# A helical minibinder against a bacterial DUF4314 domain-containing protein

Target sequence: MIDRSRAGVRCHTVRLLRTVEGNLPRGSQGAVESETENLGRHLILVRWDTGFSVPVFPEEIEIEELNFAAAA

Starting binder, 91 residues: SSEEELRIRVRFLRLASLREVVRLTEKMEGMSDEEAKEELRKFLEFLVGFGGDVPESIAEEVIREAAEHLPERYRRLFLEVLREYEREASQ

Folding the sequences together gives this model.
């Protein structure tokens, strides 16, 4: 199942992530695009602010839900 | 649509497999062939488990694409692992 319920949520990496498209240093920021579950693993596809979309495991990022509550 | 969902799953699988190839190549540095094969068995299990709902031809393509990104030493070991898996699956 593809889950888009957290699309747009901000996140950042908690360690260096090496990818074929380049490295994401610790603290790299991005926005969740989609997630998938029930294949034995949980993957989160993130559009990084550097312009790449690269999936991560949940333990590799921190969700920024508490940074700023929307005034609306 | 279920076809669009399948395409998104395949994209996740391809991107995840290539990301794992980079991690595994670094992790296997300095390992013996037997130690590296154990890691590559875990990698194959990841690919099979994650791609369980994709057509077999697509799963095979993703696995071969991953093998092509492995350095030659690890690619040869991975192909041995794949042959072992295929032999066991045919029983």
């Amino acid at each position: 199942m593809i889950d888009r319920s957290r699309a747009g949520v901000r996140c950042h990496t908690v360690r260096l992530l090496r990818t074929v498209e380049g490295n994401l240093p610790r603290g790299s920021q991005g926005a969740v695009e989609s997630e998938t579950e029930n294949l034995g693993r949980h993957l989160i596809l993130v559009r990084w602010d550097t312009g790449f979309s690269v999936p991560v495991f949940p333990e590799e990022i921190e969700i920024e839900e508490l940074n700023f509550a929307a005034a609306a | 649509s279920s076809e669009e969902e399948l395409r998104i799953r395949v994209r996740f699988l391809r991107l995840a497999s290539l990301r794992e190839v980079v991690r595994l190549t670094e992790k296997m540095e300095g390992m013996s062939d037997e130690e590296a094969k154990e890691e590559l068995r875990k990698f194959l299990e990841f690919l099979v488990g994650f791609g369980g709902d994709v057509p077999e031809s697509i799963a095979e393509e993703v696995i071969r694409e991953a093998a092509e990104h492995l350095p030659e030493r690890y690619r040869r070991l991975f192909l041995e692992v794949l042959r072992e898996y295929e032999r066991e699956a045919s029983q």

The site ran across the target's strands and adjoining loops. From the binder's first helix, Phe12 lay on a patch that included target Ile2, Thr36, Leu43 and Leu45, while Val22 met the target loop from Arg18 to Val20. Binder Arg19 and Glu26 formed salt bridges with target Glu60 and Arg18, respectively. The second helix contributed Phe46 and Phe50.

All structures and binding outcomes here were computed, and none came from an assay. Each mutant was built from, and compared with, the best design so far, called the baseline.

## The target's strands and flanking residues

The first mutant put valine in place of binder Ala16, which appeared neutral for predicted binding. Ala16, on the first helix, had only grazed target Leu43 and Pro55. A larger hydrophobic group might have extended that contact, but the mutant could not be placed reliably, so there was no evidence that it did. The baseline was kept.

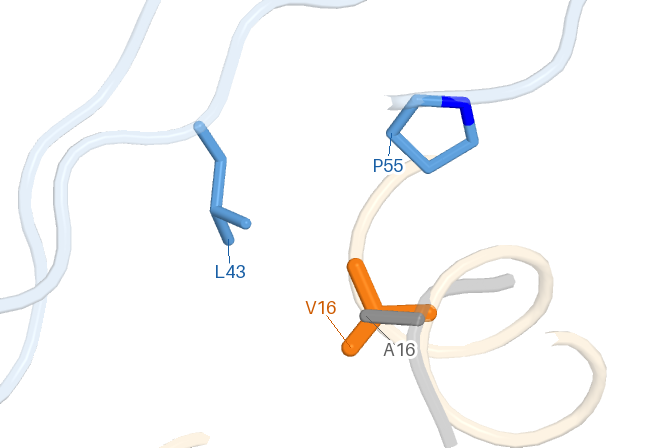
Valine in place of binder Ala16 beside target Leu43 and Pro55, with the old side chain gray, the new one orange and target residues blue. Here and below, any dashes link polar atoms that lie close in one sampled model; the text follows the consensus of the predictions, so the two can differ.

Next came glutamine in place of binder Glu5, histidine in place of Arg11 and isoleucine in place of Phe46. The computed verdict was reduced binding. Glu5 had rested on target Ile2, Arg11 had brushed target Leu45 and Ser53, and Phe46 had lain against target Arg41. An aromatic face can pair with an arginine in a way that isoleucine cannot, but without a dependable pose the loss could not be assigned.

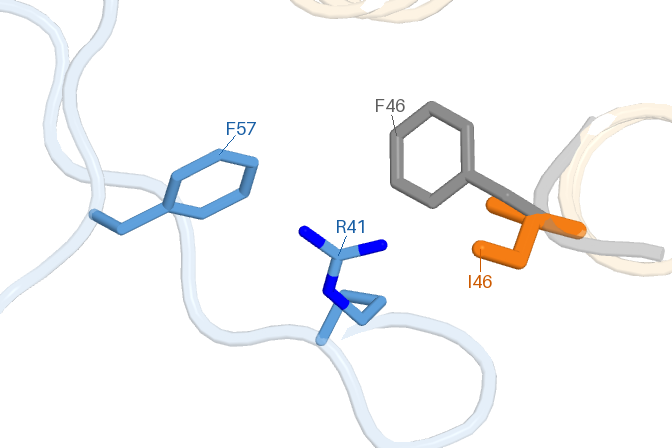
Isoleucine in place of binder Phe46, with target Arg41 and Phe57.

Arginine in place of binder Glu5, isoleucine in place of Glu26 and tyrosine in place of Phe46 amounted to a predicted downgrade. Tyrosine preserved the ring that had met target Arg41, but isoleucine could not continue Glu26's salt bridge with target Arg18, and the charge beside target Ile2 was reversed. Any of these could have contributed, and the binding geometry was uncertain.

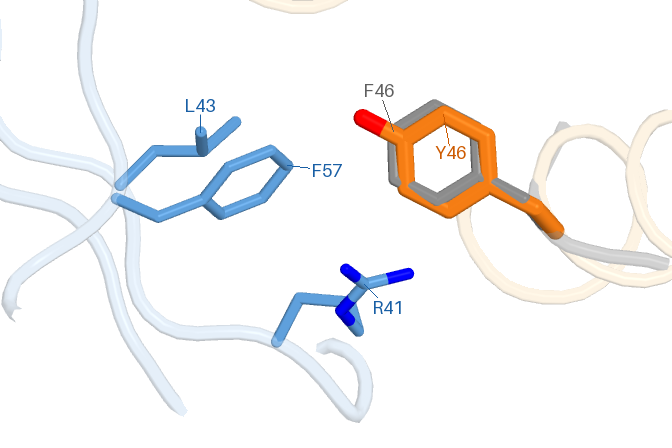
Tyrosine in place of binder Phe46, overlaid on the baseline pose with target Arg41, Leu43 and Phe57.

With alanine in place of binder Arg9, threonine in place of Val22 and lysine in place of Glu38, the target was predicted to be bound less well than by the baseline. Arg9 had leaned on target Ile2 and Val22 on target Arg18, Thr19 and Val20, while Glu38 had no lasting contact. Shortening Arg9 and making position 22 polar both reduced the available nonpolar surface, a plausible cost, although no clear pose emerged.

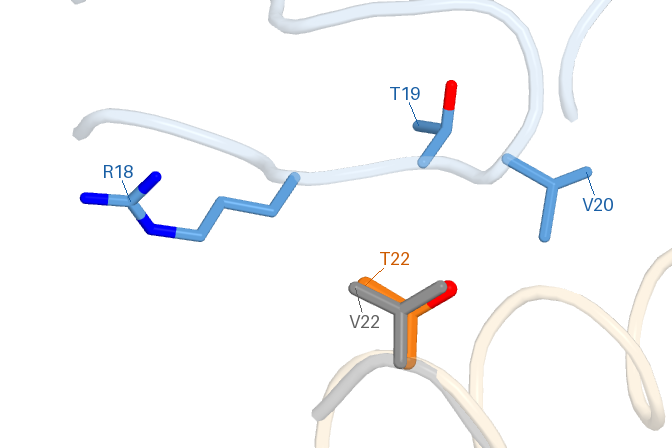
Threonine in place of binder Val22, overlaid on the baseline pose with target Arg18, Thr19 and Val20.

Given isoleucine in place of both binder Leu18 and Arg19, and leucine in place of Phe46, the model expected diminished binding. Leu18 had touched target Val20, and Arg19 had lain along target Thr19 while pairing with Glu60. Isoleucine had neither the reach nor the charge for that pairing, and the ring at target Arg41 was gone too. The mutant had no trustworthy placement, and the starting design remained the baseline.

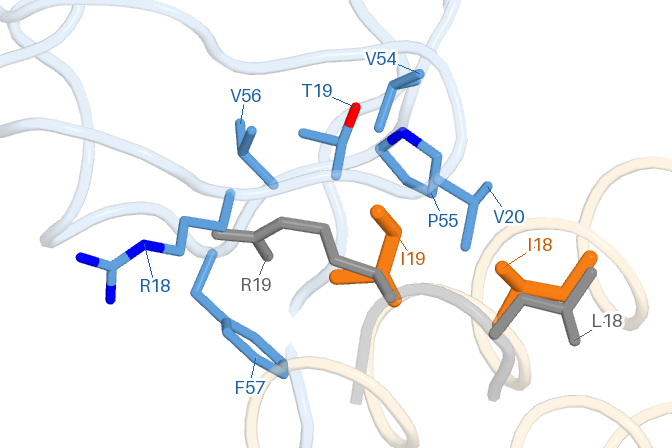
Isoleucine in place of binder Arg19 and Leu18, with target residues including Arg18, Thr19, Val20 and Pro55.

## Around target Asn38 and Phe57

Methionine in place of binder Glu20, arginine in place of Glu45 and asparagine in place of Gly49 appeared to boost predicted binding. On the second helix, Gly49 had scarcely reached target Leu39, whereas Asn49 rested against it and hydrogen-bonded to target Asn38. Arg45 skimmed the same leucine, unlike Glu45, and Met20 made no consistent contact where Glu20 had grazed target Phe57.

Unchanged binder residues shifted their contacts too. Arg23 gained target Phe57 and a salt bridge with Glu60, Arg19 left target Thr19, and Phe46 traded target Arg41 for a backbone hydrogen bond to Asn38. The Asn49 amide offered an attractive explanation, but it was not tested alone. All three replacements entered the new baseline.

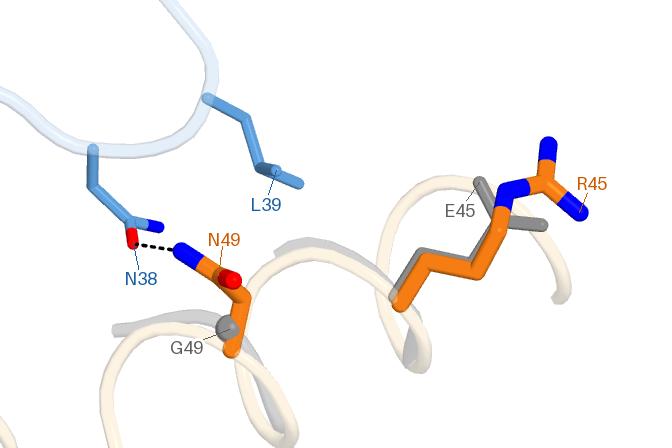
Asparagine in place of binder Gly49 and arginine in place of Glu45 near target Asn38 and Leu39, with the earlier binder overlaid on the new pose.

For lysine in place of binder Ala16, tyrosine in place of Glu26 and tyrosine in place of Phe46, the computed verdict was sharply reduced binding. Ala16 had sat at the edge of target Pro55, Glu26 had paired with target Arg18, and Phe46 now lay on target Asn38 and Leu43. Crowding by lysine, the missing acid or the added hydroxyl at 46 might each have mattered, but no reliable complex was available to distinguish them.

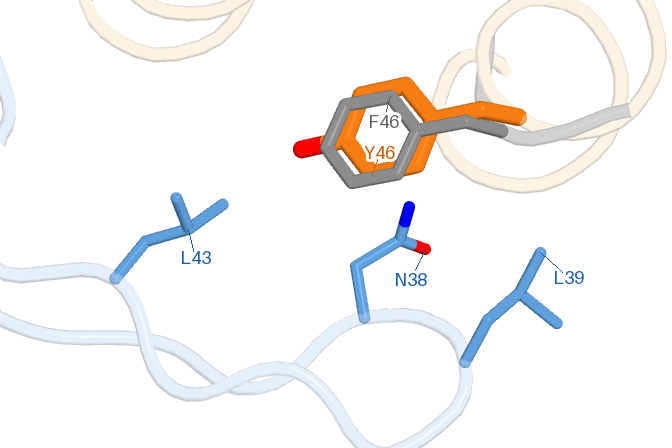
Tyrosine in place of binder Phe46, overlaid on the baseline pose with target Asn38, Leu39 and Leu43.

Methionine in place of binder Phe50 was a neutral replacement for predicted binding. It kept the packing against target Asn38 and Leu43 and the backbone hydrogen bond to Asn38, giving up the contact with Thr36. A flexible hydrophobic chain apparently served about as well as a ring here. With no gain, Phe50 stayed.

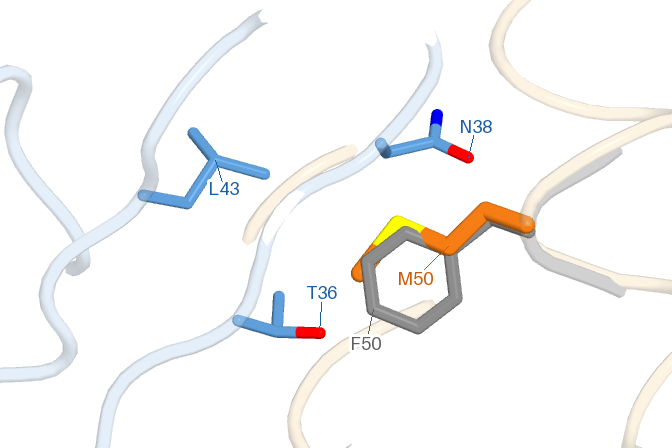
Methionine in place of binder Phe50, with target Thr36, Asn38 and Leu43.

With leucine in place of binder Arg23, the target was expected to be held less well than by the baseline. Leucine still met target Phe57 and removed a positive charge from near target Arg41, but it lost the salt bridge with Glu60. That bridge probably outweighed the repulsion. More distant contacts also disappeared, from binder Glu4 to target Arg4, Ile8 to target Ile2 and the Phe50 backbone to target Asn38.

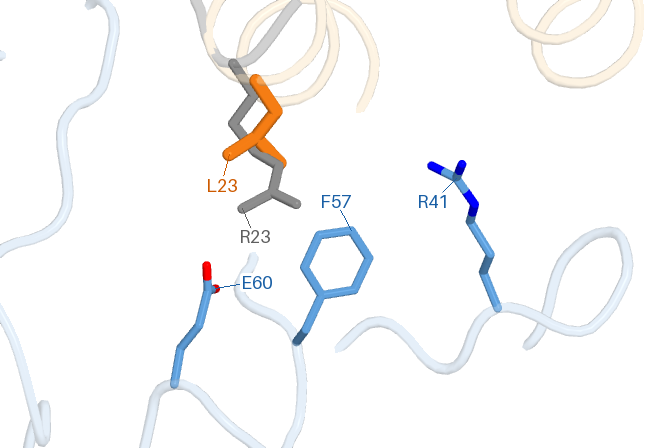
Leucine in place of binder Arg23, with target Arg41, Phe57 and Glu60.

## The central patch and the target's Arg18 loop

Given glutamine in place of binder Phe12, the model expected greatly diminished binding. The ring had spanned target Ile2, Ser34, Glu35, Thr36, Leu43 and Leu45, and without it the binder found no convincing position. A polar amide was probably a poor substitute for a broad, flat surface on this partly hydrophobic patch.

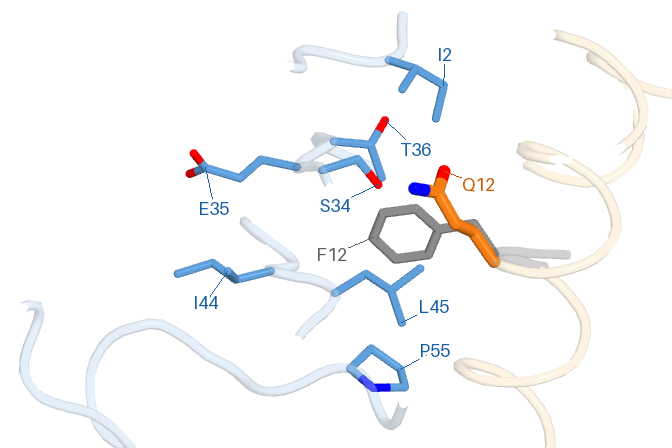
Glutamine in place of binder Phe12, overlaid on the baseline pose with target residues including Ile2, Thr36 and Leu45.

Glutamate in place of binder Arg11, tryptophan in place of Phe12 and glutamine in place of Phe46 appeared to compromise predicted binding severely. In the baseline, Arg11 formed a salt bridge with target Glu33 and a hydrogen bond with Ser53, despite lying near Arg47. Glutamate could have repelled Glu33, tryptophan could have overfilled the central patch, and glutamine offered target Leu43 less nonpolar surface. The uncertain pose left these possibilities open.

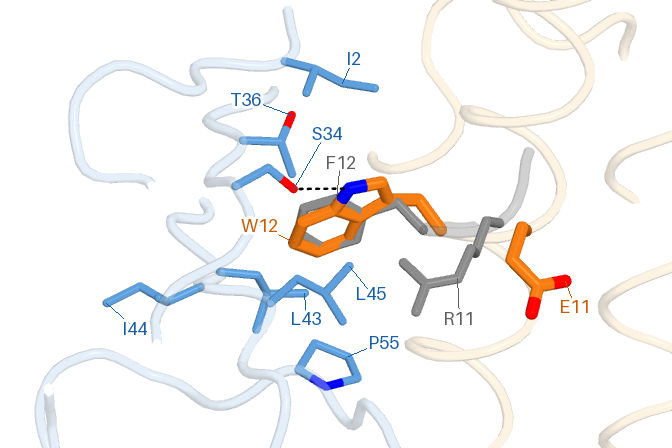
Tryptophan in place of binder Phe12 and glutamate in place of Arg11, with target residues including Ile2, Thr36, Leu43 and Leu45.

The computed verdict on leucine in place of binder Phe12 was much weaker binding. Leucine was hydrophobic and well suited to a helix, yet it gave no credible pose on the patch between target Ile2 and Leu43. Taken with the glutamine result, this suggested that the size and flat shape of phenylalanine mattered as well as its hydrophobicity.

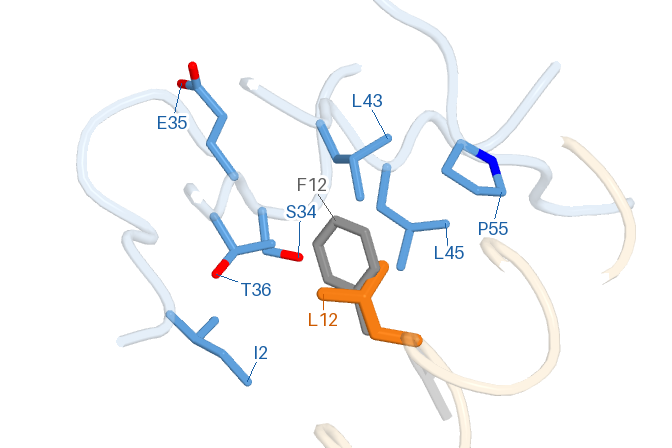
Leucine in place of binder Phe12, with target residues including Ile2, Thr36, Leu43 and Leu45.

Isoleucine in place of binder Leu15, phenylalanine in place of Glu26 and leucine in place of Phe46 made a large predicted downgrade. Leu15 had fitted against target Leu45, Ser53 and Pro55, and isoleucine's branch near the backbone may have suited that spot less well. The acid facing target Arg18 and the ring on target Asn38 and Leu43 were also removed. No firm placement showed which change counted most.

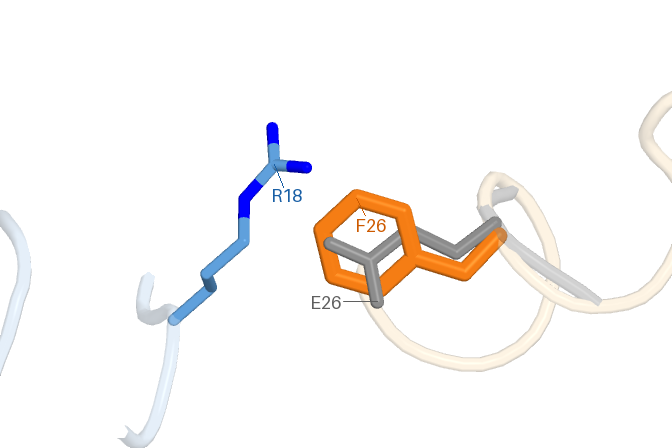
Phenylalanine in place of binder Glu26, overlaid on the baseline pose with target Arg18.

With threonine in place of binder Val22, this time alone, the target was predicted to be bound less well than by the baseline. Threonine kept the contact with target Arg18 but lost Thr19 and Val20. Binder Glu26 and Glu4 lost their salt bridges with target Arg18 and Arg4, while Phe46 regained target Arg41. Since valine and threonine are similar in shape, the loop seemed to prefer a methyl group to a hydroxyl.

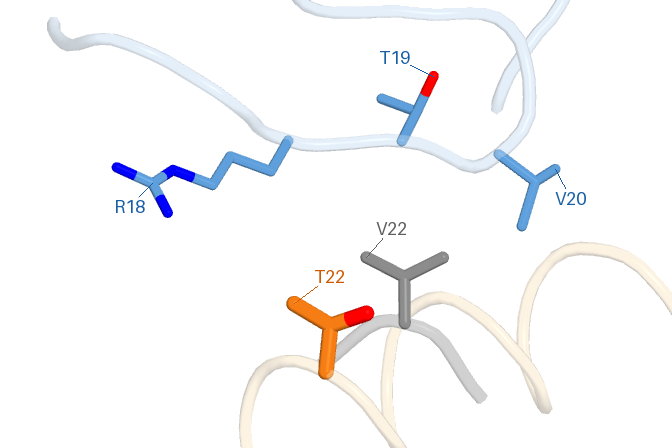
Threonine in place of binder Val22, with target Arg18, Thr19 and Val20.

## Both helices and the target's N-terminus

Given histidine in place of binder Arg45, the model expected far weaker binding. Arg45, on the second helix, had made only glancing contact with target Leu39, yet the mutant could not be placed with confidence. Histidine is shorter and mostly uncharged, but the contacts did not explain a loss this large.

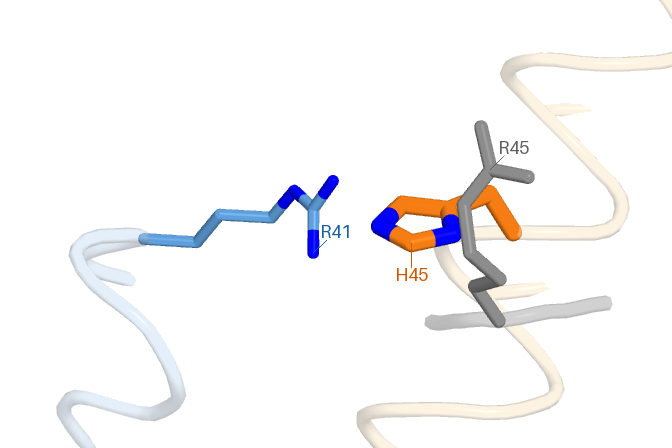
Histidine in place of binder Arg45, with target Arg41.

Aspartate in place of binder Arg11, threonine in place of Arg19 and methionine in place of Phe46 appeared to compromise predicted binding. Asp11 held neither target Glu33 nor Ser53. Arg19 had covered target Val54 and Pro55, bonded to the Pro55 backbone and paired with Glu60, whereas threonine kept only the Pro55 packing. Met46 left target Asn38 and Leu43 and just skimmed Leu39.

Binder Arg23 gained a hydrogen bond to the target Arg18 backbone, but binder Glu4, Ile8 and Phe12 lost contact with target Arg4, Ile2 and Ser34, respectively. The decline was probably cumulative.

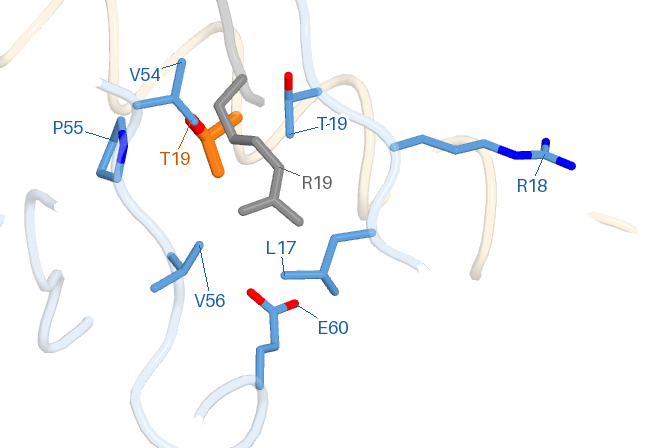
Threonine in place of binder Arg19, with target residues including Val54, Pro55 and Glu60.

For proline in place of binder Leu15, asparagine in place of Glu26 and leucine in place of Phe46, the computed verdict was greatly reduced binding, with no dependable pose. Proline lacks a backbone amide hydrogen and may have distorted the first helix where it crossed target Leu45 and Pro55. The charge facing target Arg18 and the ring at target Leu43 went at the same time, so proline could not be singled out.

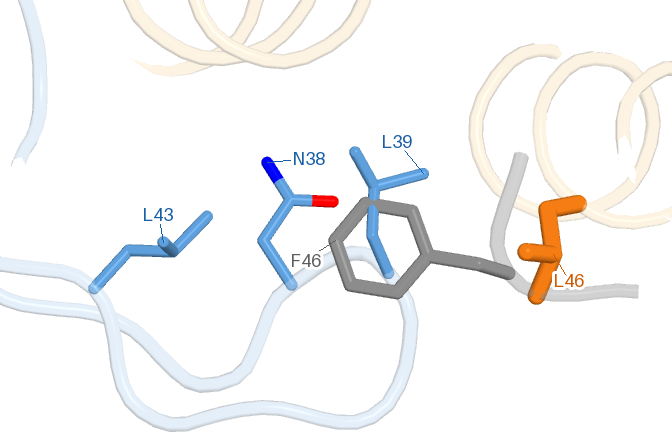
Leucine in place of binder Phe46, with target Asn38, Leu39 and Leu43.

Alanine in place of binder Ile8, histidine in place of Phe12 and tyrosine in place of Phe50 amounted to a steep predicted downgrade. Ile8 had rested on target Ile2 and Arg4, and Phe50 on target Thr36, Asn38 and Leu43. The binding geometry became uncertain. The smaller, more polar ring at 12 was a likely contributor, given the earlier single replacements there, although the other changes were not isolated.

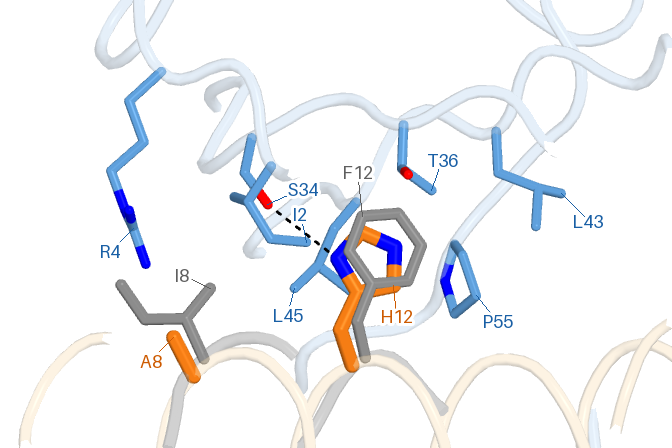
Histidine in place of binder Phe12 and alanine in place of Ile8, with target residues including Ile2, Arg4, Thr36 and Leu45.

With asparagine in place of binder Ile8, the target was predicted to be bound far better than by the baseline. Ile8 had lain against target Ile2 and Arg4, but Asn8 made no persistent contact, and the salt bridge from binder Glu4 to target Arg4 disappeared. These losses did not explain the gain. Perhaps a polar residue suited this edge of the interface better, or let the helix settle more easily. The replacement was kept.

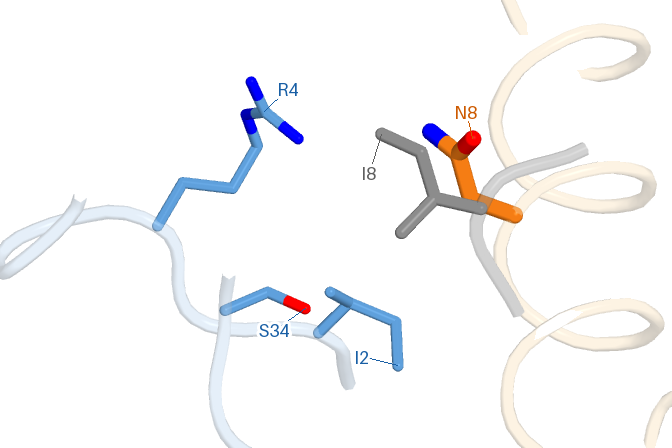
Asparagine in place of binder Ile8, with target Ile2, Arg4 and Ser34.

## The interface as a whole

That mutant was the best design overall, carrying Asn8, Met20, Arg45 and Asn49. Its predicted binding was far better than the starting design's, and its interface was modelled with confidence.

Final binder: SSEEELRNRVRFLRLASLRMVVRLTEKMEGMSDEEAKEELRKFLRFLVNFGGDVPESIAEEVIREAAEHLPERYRRLFLEVLREYEREASQ

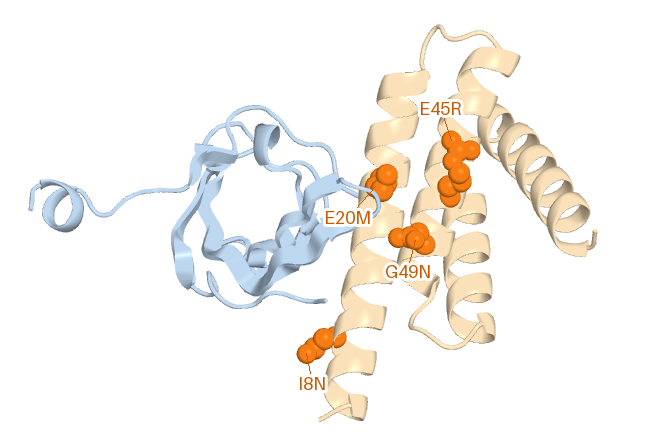
The final complex, with the target pale blue, the binder pale orange and side chains that differ from the start as orange spheres.

The predictions favored a first helix centered on binder Phe12, covering target Ile2, Thr36, Leu43 and Leu45, with Leu15 alongside on target Leu45 and Pro55. They favored nonpolar valine at binder position 22 against the target's Arg18 to Val20 loop. In the final model, binder Leu18 also met that loop, and Met20 rested on target Phe57.

Long, charged side chains surrounded these contacts. Binder Arg23 lay on target Phe57 and paired with Glu59 and Glu60, and was preferred to leucine despite nearby target arginines. Binder Arg11, Arg19 and Glu26 paired with target Glu33, Glu60 and Arg18, respectively, though none was replaced alone.

On the second helix, the favored arrangement gathered binder Phe46, Asn49 and Phe50 around target Asn38, Leu39 and Leu43. Position 50 accepted methionine. Every mutant lacking Phe46 fared worse, but each carried other replacements.

The predictions argued against glutamine or leucine at binder position 12, threonine at 22, leucine at 23 and histidine at 45. At position 8 they strongly favored asparagine over isoleucine, even though that meant giving up contact with the target.